Client: The target is a DUF2314 domain-containing protein from Frankia.

Target sequence: MARDQAVFAARSRLVDVRRRFLGRDLPPLGTLIVRHQVAVPDGAEWPWALVSSWQHATLLGGRSLNDGAHPSVAHIRMGRPLRIRSADVVDWAIIDARGEIVEGAWTRRLRAPADTTA

Starting minibinder: MVEEELKKYPPEEVKRKYKIVIKLLAPIYPGLSKEEVAEIMGKKPSELTLLLLEEEEENEEAAKQ

Predicted complex (target, then binder):
């Protein structure tokens, strides 16, 4: 449940995040990264990616920040270009020029399930 | 804070991940070299480096289950 709430918080803000990205309303030399769901045979992975374009509301262009762990997503490689459907975005973060997270990362540190009862 | 949390990871792994982060950010900043991007980021691992290590750790934890 805590993870679902974090995903909801992140996704509910995506329209504003896109507007700020396109309007260059990020910190100077800042970047936008997204966490996106990719399906694997027994579940999903949530790699991060740098966003370089978001001209259409439903499709982001960028470069991966993680390797895909499962062989079925071996096409996901750190530094490789990729396209991400906005429907698959589960989180985002705004990174300043120093590499610090200034906003977002709603799903960060959900390592132990809060299991719902919070 | 970031520096303390990074201590839980092997220093060589932190350094390697940081170098990869710099390499990936350089193309986003046209006209800047890897050295110039590192200067902007303070020449040491950042919260972004930590975030990516956390993702790697999550995958390792899942594999143990």

Consultant: Every structure and binding outcome here comes from computation rather than experiment.

Client: The first step combines binder edits Ile20Pro, Glu47Phe, Leu52Arg and Glu58Asp. On the target, Ile20 touches Met78, Glu47 engages Gly99 through Ile101 and Arg108, Leu52 contacts Trp48 and Leu65, and Glu58 pairs with Arg35. What happens?

Consultant: The set is predicted to be very damaging, so the start remains the parent. No reliable pose emerges. Proline may disrupt helix 2, and arginine may suit the hydrophobic patch poorly, but no edit is isolated.

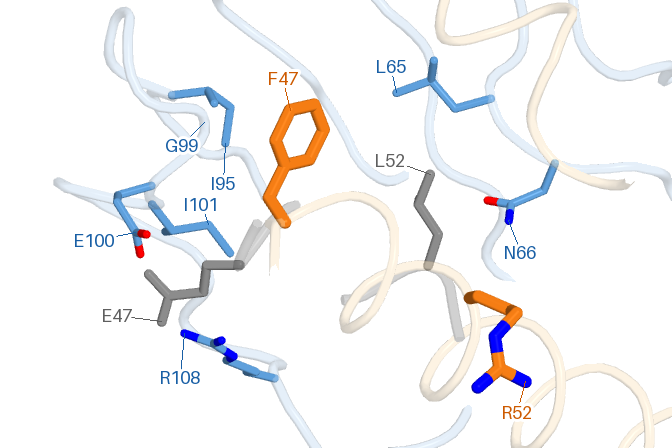
Glu47Phe and Leu52Arg near target Leu65, Ile101 and Arg108, with old side chains gray, new ones orange and target residues blue. Each close-up shows one of several predicted models, with close polar atoms joined by dashes; the discussion ignores those that don't recur across predictions.

Client: What about Pro27Lys, in helix 2, where the proline has no lasting target contact?

Consultant: It is predicted to be helpful, and this variant becomes the parent. Lys27 lies near target Arg63, a like charge, so its contacts don't explain the gain. Removing proline may steady the helix.

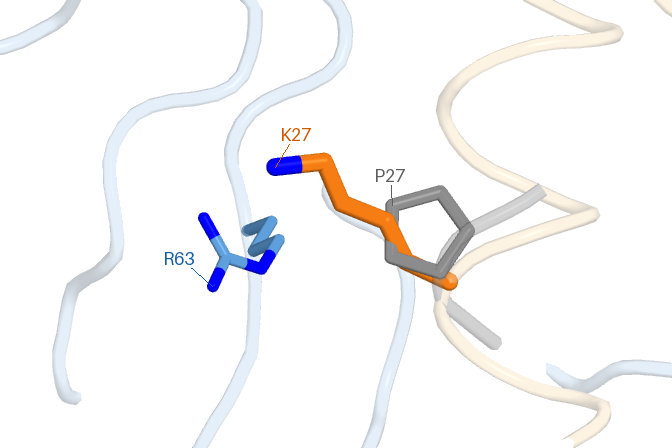
Pro27Lys beside target Arg63.

Client: Binder Tyr29, in a loop, hydrogen-bonds to the backbone of target Leu29 and Gly30 and rests against Leu29 and Thr31. How does Tyr29Trp fare?

Consultant: It is predicted to weaken binding greatly and is dropped. The binder's placement becomes uncertain. Tryptophan is bulkier and lacks tyrosine's hydroxyl, so it probably cannot reproduce those bonds.

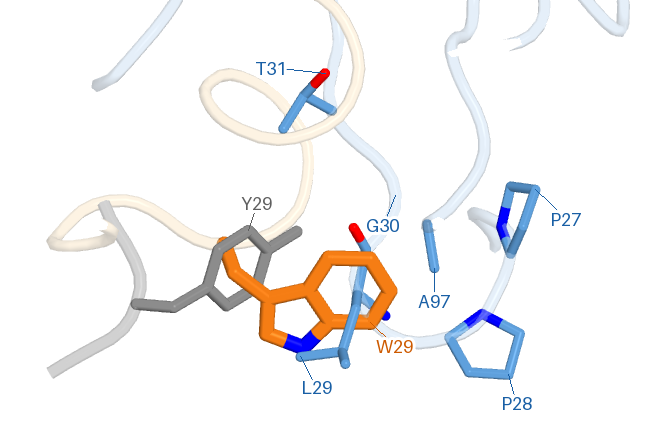
Tyr29Trp overlaid on the parent's pose, near target Leu29, Gly30 and Thr31.

Client: Next come Glu47Lys, Leu50Ala, Glu56Arg and Glu58Arg, all in helix 4. Glu47 pairs with target Arg108, which binder Leu50 grazes; Glu56 has no steady partner, and Glu58 touches target Arg111.

Consultant: Together they are predicted to be very harmful, and the parent stays. There is no dependable pose to inspect. Three acidic residues turn basic, which may repel the target's arginines.

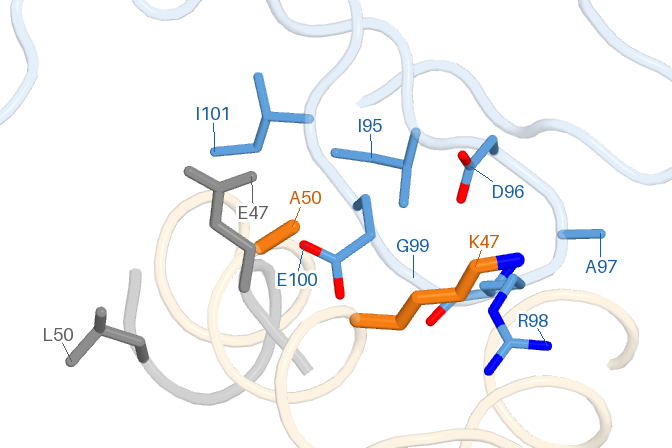
Glu47Lys and Leu50Ala overlaid on the parent's pose, near target Gly99, Glu100 and Ile101.

Client: And Glu55Gly? This helix 4 glutamate forms a salt bridge with target Arg35 and leans on Trp48 and Asn66.

Consultant: The edit is predicted to be harmless, with about no change, and is not kept. Gly55 only brushes Arg35, and binder Glu54 loses its bridge to target Arg109. However, binder Asn59 gains a hydrogen bond to the backbone of target Trp46, and binder Leu48 settles against target Gly99, which may compensate.

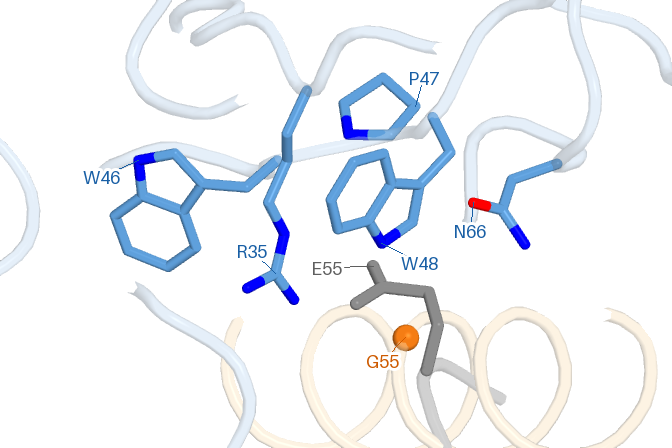
Glu55Gly near target Arg35, Trp48 and Asn66.

Client: What of Ser46Lys, Glu47Phe, Glu55Val and Glu58Asp? Binder loop residue Ser46 hydrogen-bonds to the backbone of target Gly99, while the glutamates meet target Arg108, Arg35 and Arg111, respectively.

Consultant: This step is predicted to be highly damaging and is discarded. Lys46 has no steady contact. Phe47 lies against target Ile95, Ile101 and Arg108 without glutamate's hydrogen bonds or salt bridge. Val55 touches target Trp48 and Asn66, and Asp58 pairs with Arg35 and Arg111. The lost polar bonds plausibly outweigh these contacts.

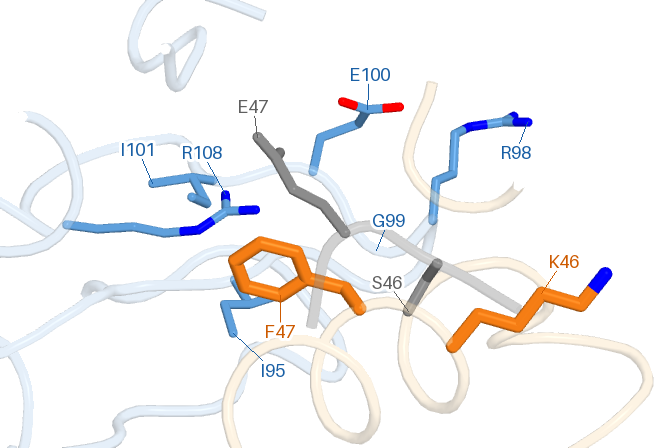
Glu47Phe and Ser46Lys near target Ile95, Gly99, Ile101 and Arg108.

Client: What does Leu52Gln do alone? That helix 4 leucine sits against target Trp48 and Leu65.

Consultant: Binding is predicted to weaken sharply, so leucine stays. No convincing pose results. The patch seems to need a nonpolar partner, which also fits the earlier set containing Leu52Arg.

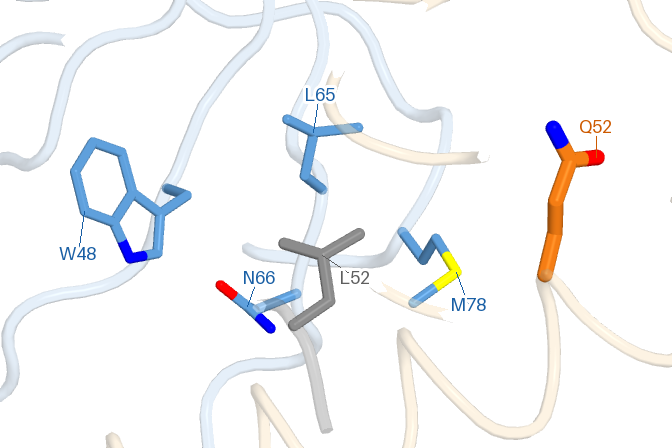
Leu52Gln overlaid on the parent's pose, near target Trp48 and Leu65.

Client: Binder Ile28, in helix 2, contacts target Leu50. How about Ile28Met?

Consultant: That is predicted to be very harmful, and the parent is unchanged. Without a trustworthy pose, contacts cannot explain it. Both residues are hydrophobic, so isoleucine's compact, branched shape may be what matters.

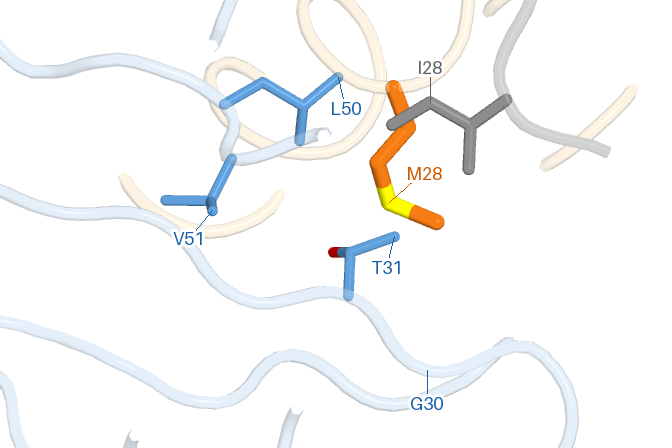
Ile28Met overlaid on the parent's pose, near target Thr31 and Leu50.

Client: Then Glu47Leu. Besides pairing with target Arg108, Glu47 shares a backbone hydrogen bond with Gly99 and bonds to the backbone of Ile101.

Consultant: Leucine is predicted to be severely damaging and is not adopted. The binder has no well-defined placement. As with phenylalanine, a hydrophobic side chain apparently cannot replace the carboxylate's bonds.

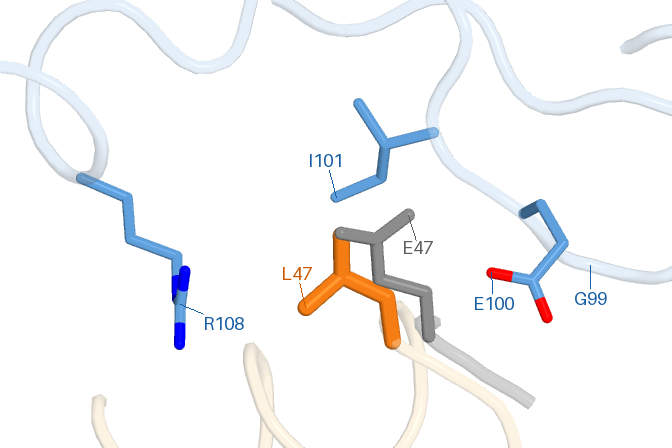
Glu47Leu near target Gly99, Ile101 and Arg108.

Client: Glu56Asp shortens a helix 4 side chain that has no stable target contact. Does that matter?

Consultant: It is predicted to be advantageous, and joins Lys27 in the parent. Asp56 hydrogen-bonds to target Asn66. The shorter, less flexible side chain probably holds its carboxylate in a better position.

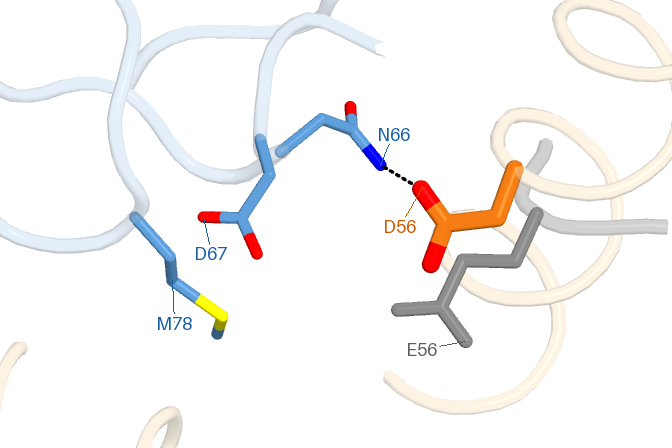
Glu56Asp near target Asn66 and Asp67.

Client: Binder Glu47 pairs with target Arg108 but also sits near target Glu100, a like charge. What does Glu47Arg give?

Consultant: It is predicted to weaken binding, so glutamate remains. Arg47 still touches target Glu100 and Ile101, but loses the Ile101 backbone bond and the Arg108 bridge. Binder Glu55 and Glu58 pair with Arg108 instead, apparently without making up the loss.

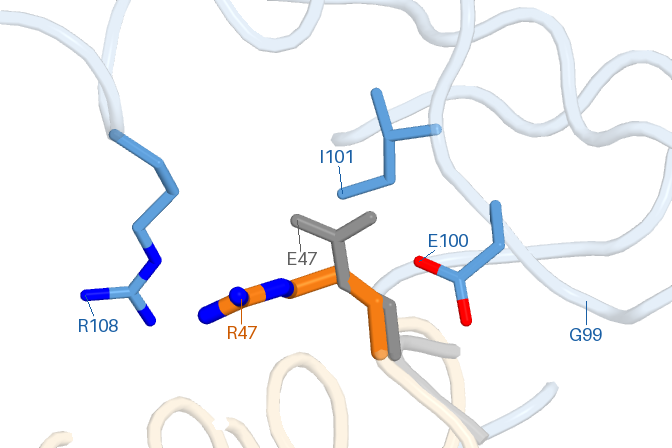
Glu47Arg near target Glu100, Ile101 and Arg108.

Client: Now take Glu5Phe, Leu24Val, Asp56Gln and Glu57Phe. Leu24, in helix 2, touches target Gly79, and Asp56 bonds to target Asn66. Neither glutamate has a steady partner in this parent.

Consultant: The combination is predicted to be very harmful and is set aside. Neither phenylalanine engages the target. Val24 touches target Met78 instead, and Gln56 bonds to Asn66 and Asp67. Binder Lys17 and Tyr29 lose their packing against target Met78 and Leu29, respectively. Helix 2 may sit less well, though the blame cannot be assigned to one edit.

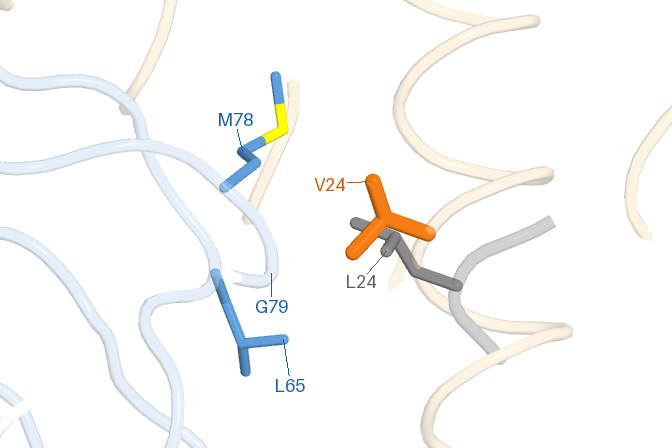
Leu24Val, with the parent overlaid on the variant's pose, near target Leu65, Met78 and Gly79.

Client: Suppose Leu24Val comes with Met41Leu, Ser46Pro and Leu50Asp. On the target, the old residues contact Gly79, Arg98, Gly99 and, faintly, Arg108, in that order.

Consultant: These are predicted to weaken binding greatly, leaving the parent in place. No credible pose is available. Proline removes serine's hydroxyl and may distort the loop. Both sets containing Val24 fare poorly, but neither isolates it.

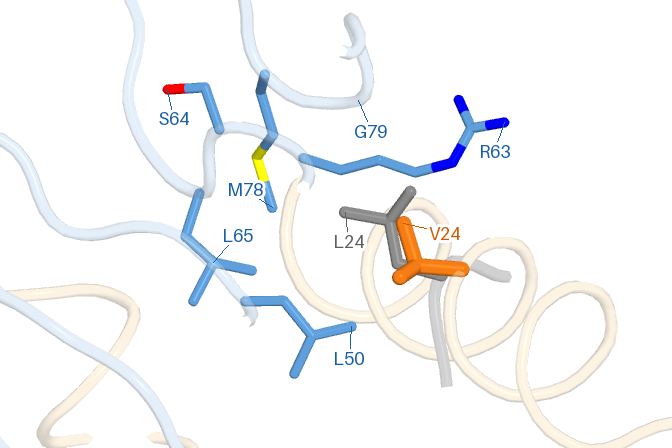
Leu24Val overlaid on the parent's pose, near target Leu65, Met78 and Gly79.

Client: How about Ile40Pro, Glu54Ile, Glu55Gly and Glu60Lys? Ile40, in helix 3, touches target Ala97. Glu54 and Glu55 pair with target Arg108 and Arg35, respectively, and Glu60 has no regular contact.

Consultant: This step is predicted to strengthen binding greatly, and all four edits enter the parent. Pro40 still touches Ala97, and Ile54 rests against target Arg109. Gly55 skims target Arg35 and Asn66, as Lys60 does Ala69. Binder Met41 and Ala63 gain contacts with target Gly99 and His70, respectively. A better overall fit may outweigh the lost salt bridges.

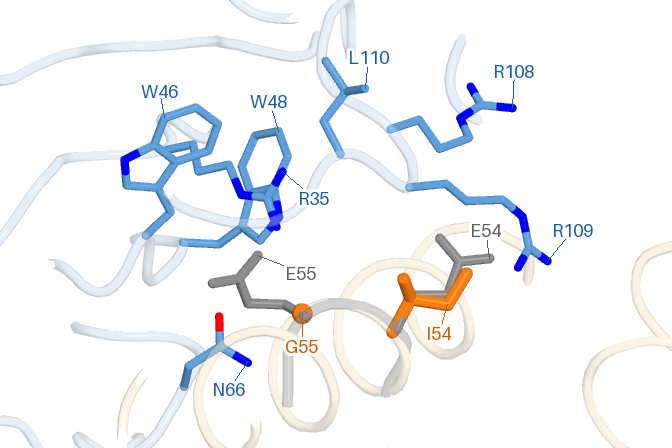
Glu55Gly and Glu54Ile near target Arg35, Trp48, Arg108 and Arg109.

Client: What if Ile54Glu restores glutamate where isoleucine now meets target Arg109?

Consultant: The reversal is predicted to be harmful, so Ile54 is retained. Glu54 regains its bridge to target Arg108, and binder Glu58 gains one to target Arg111. Nonpolar packing along Arg109 appears to be worth more here.

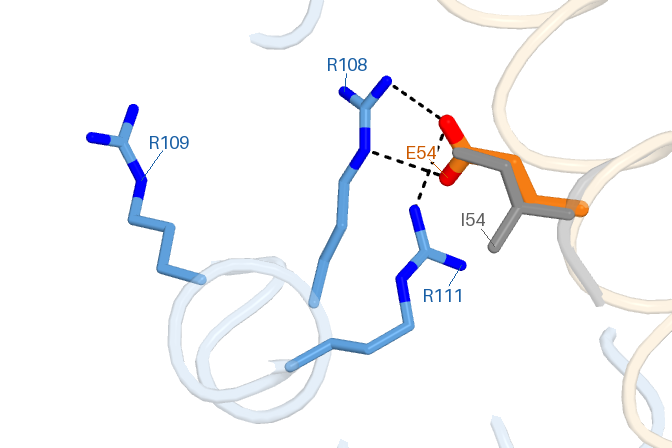
Ile54Glu near target Arg108, Arg109 and Arg111.

Client: And Pro40Ile, restoring isoleucine where proline meets target Ala97?

Consultant: That is predicted to be very damaging, so Pro40 stays. Ile40 also touches Ala97, but target Gly99 loses its packing with binder Met41 and its backbone bond with binder Glu47. Proline probably shapes the local backbone to support those contacts.

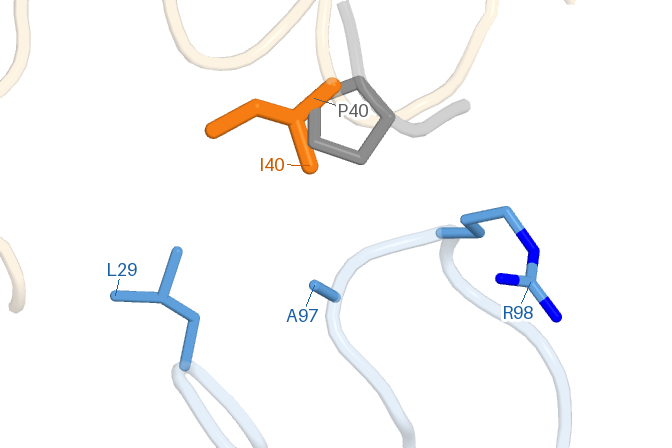
Pro40Ile near target Leu29, Ala97 and Arg98.

Client: Which design ranks best overall?

Consultant: The current parent, carrying Pro27Lys, Ile40Pro, Glu54Ile, Glu55Gly, Glu56Asp and Glu60Lys. It is predicted to bind far better than the start, with a confidently modelled interface.

Final sequence: MVEEELKKYPPEEVKRKYKIVIKLLAKIYPGLSKEEVAEPMGKKPSELTLLLLIGDEENKEAAKQ

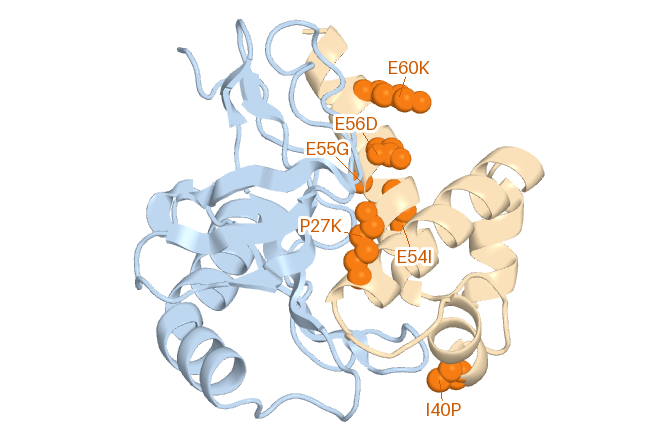
The final complex, with the target pale blue, the binder pale orange and side chains that differ from the start as orange spheres.

Client: What does this target want from a binder?

Consultant: The predictions favor glutamate at binder position 47, bonding to the target backbone at Gly99 and Ile101 and pairing with Arg108. Binder Pro40 appears to support that arrangement, with Met41, Ser46 and Leu48 also meeting Gly99. They favor well-fitted hydrophobic residues too: binder Leu52 against target Trp48 and Leu65, binder Ile28 against target Leu50, and binder Ile54 along target Arg109. Binder Tyr29 and Asp56 supply hydrogen bonds, and lysine is preferred to proline at 27. Gly55 looks neutral alone, and Lys60 is never isolated.

They argue against hydrophobic or basic residues at binder position 47, polar ones at 52, methionine at 28 and tryptophan at 29. Extra salt bridges do not guarantee better predicted binding, even among this target's many arginines.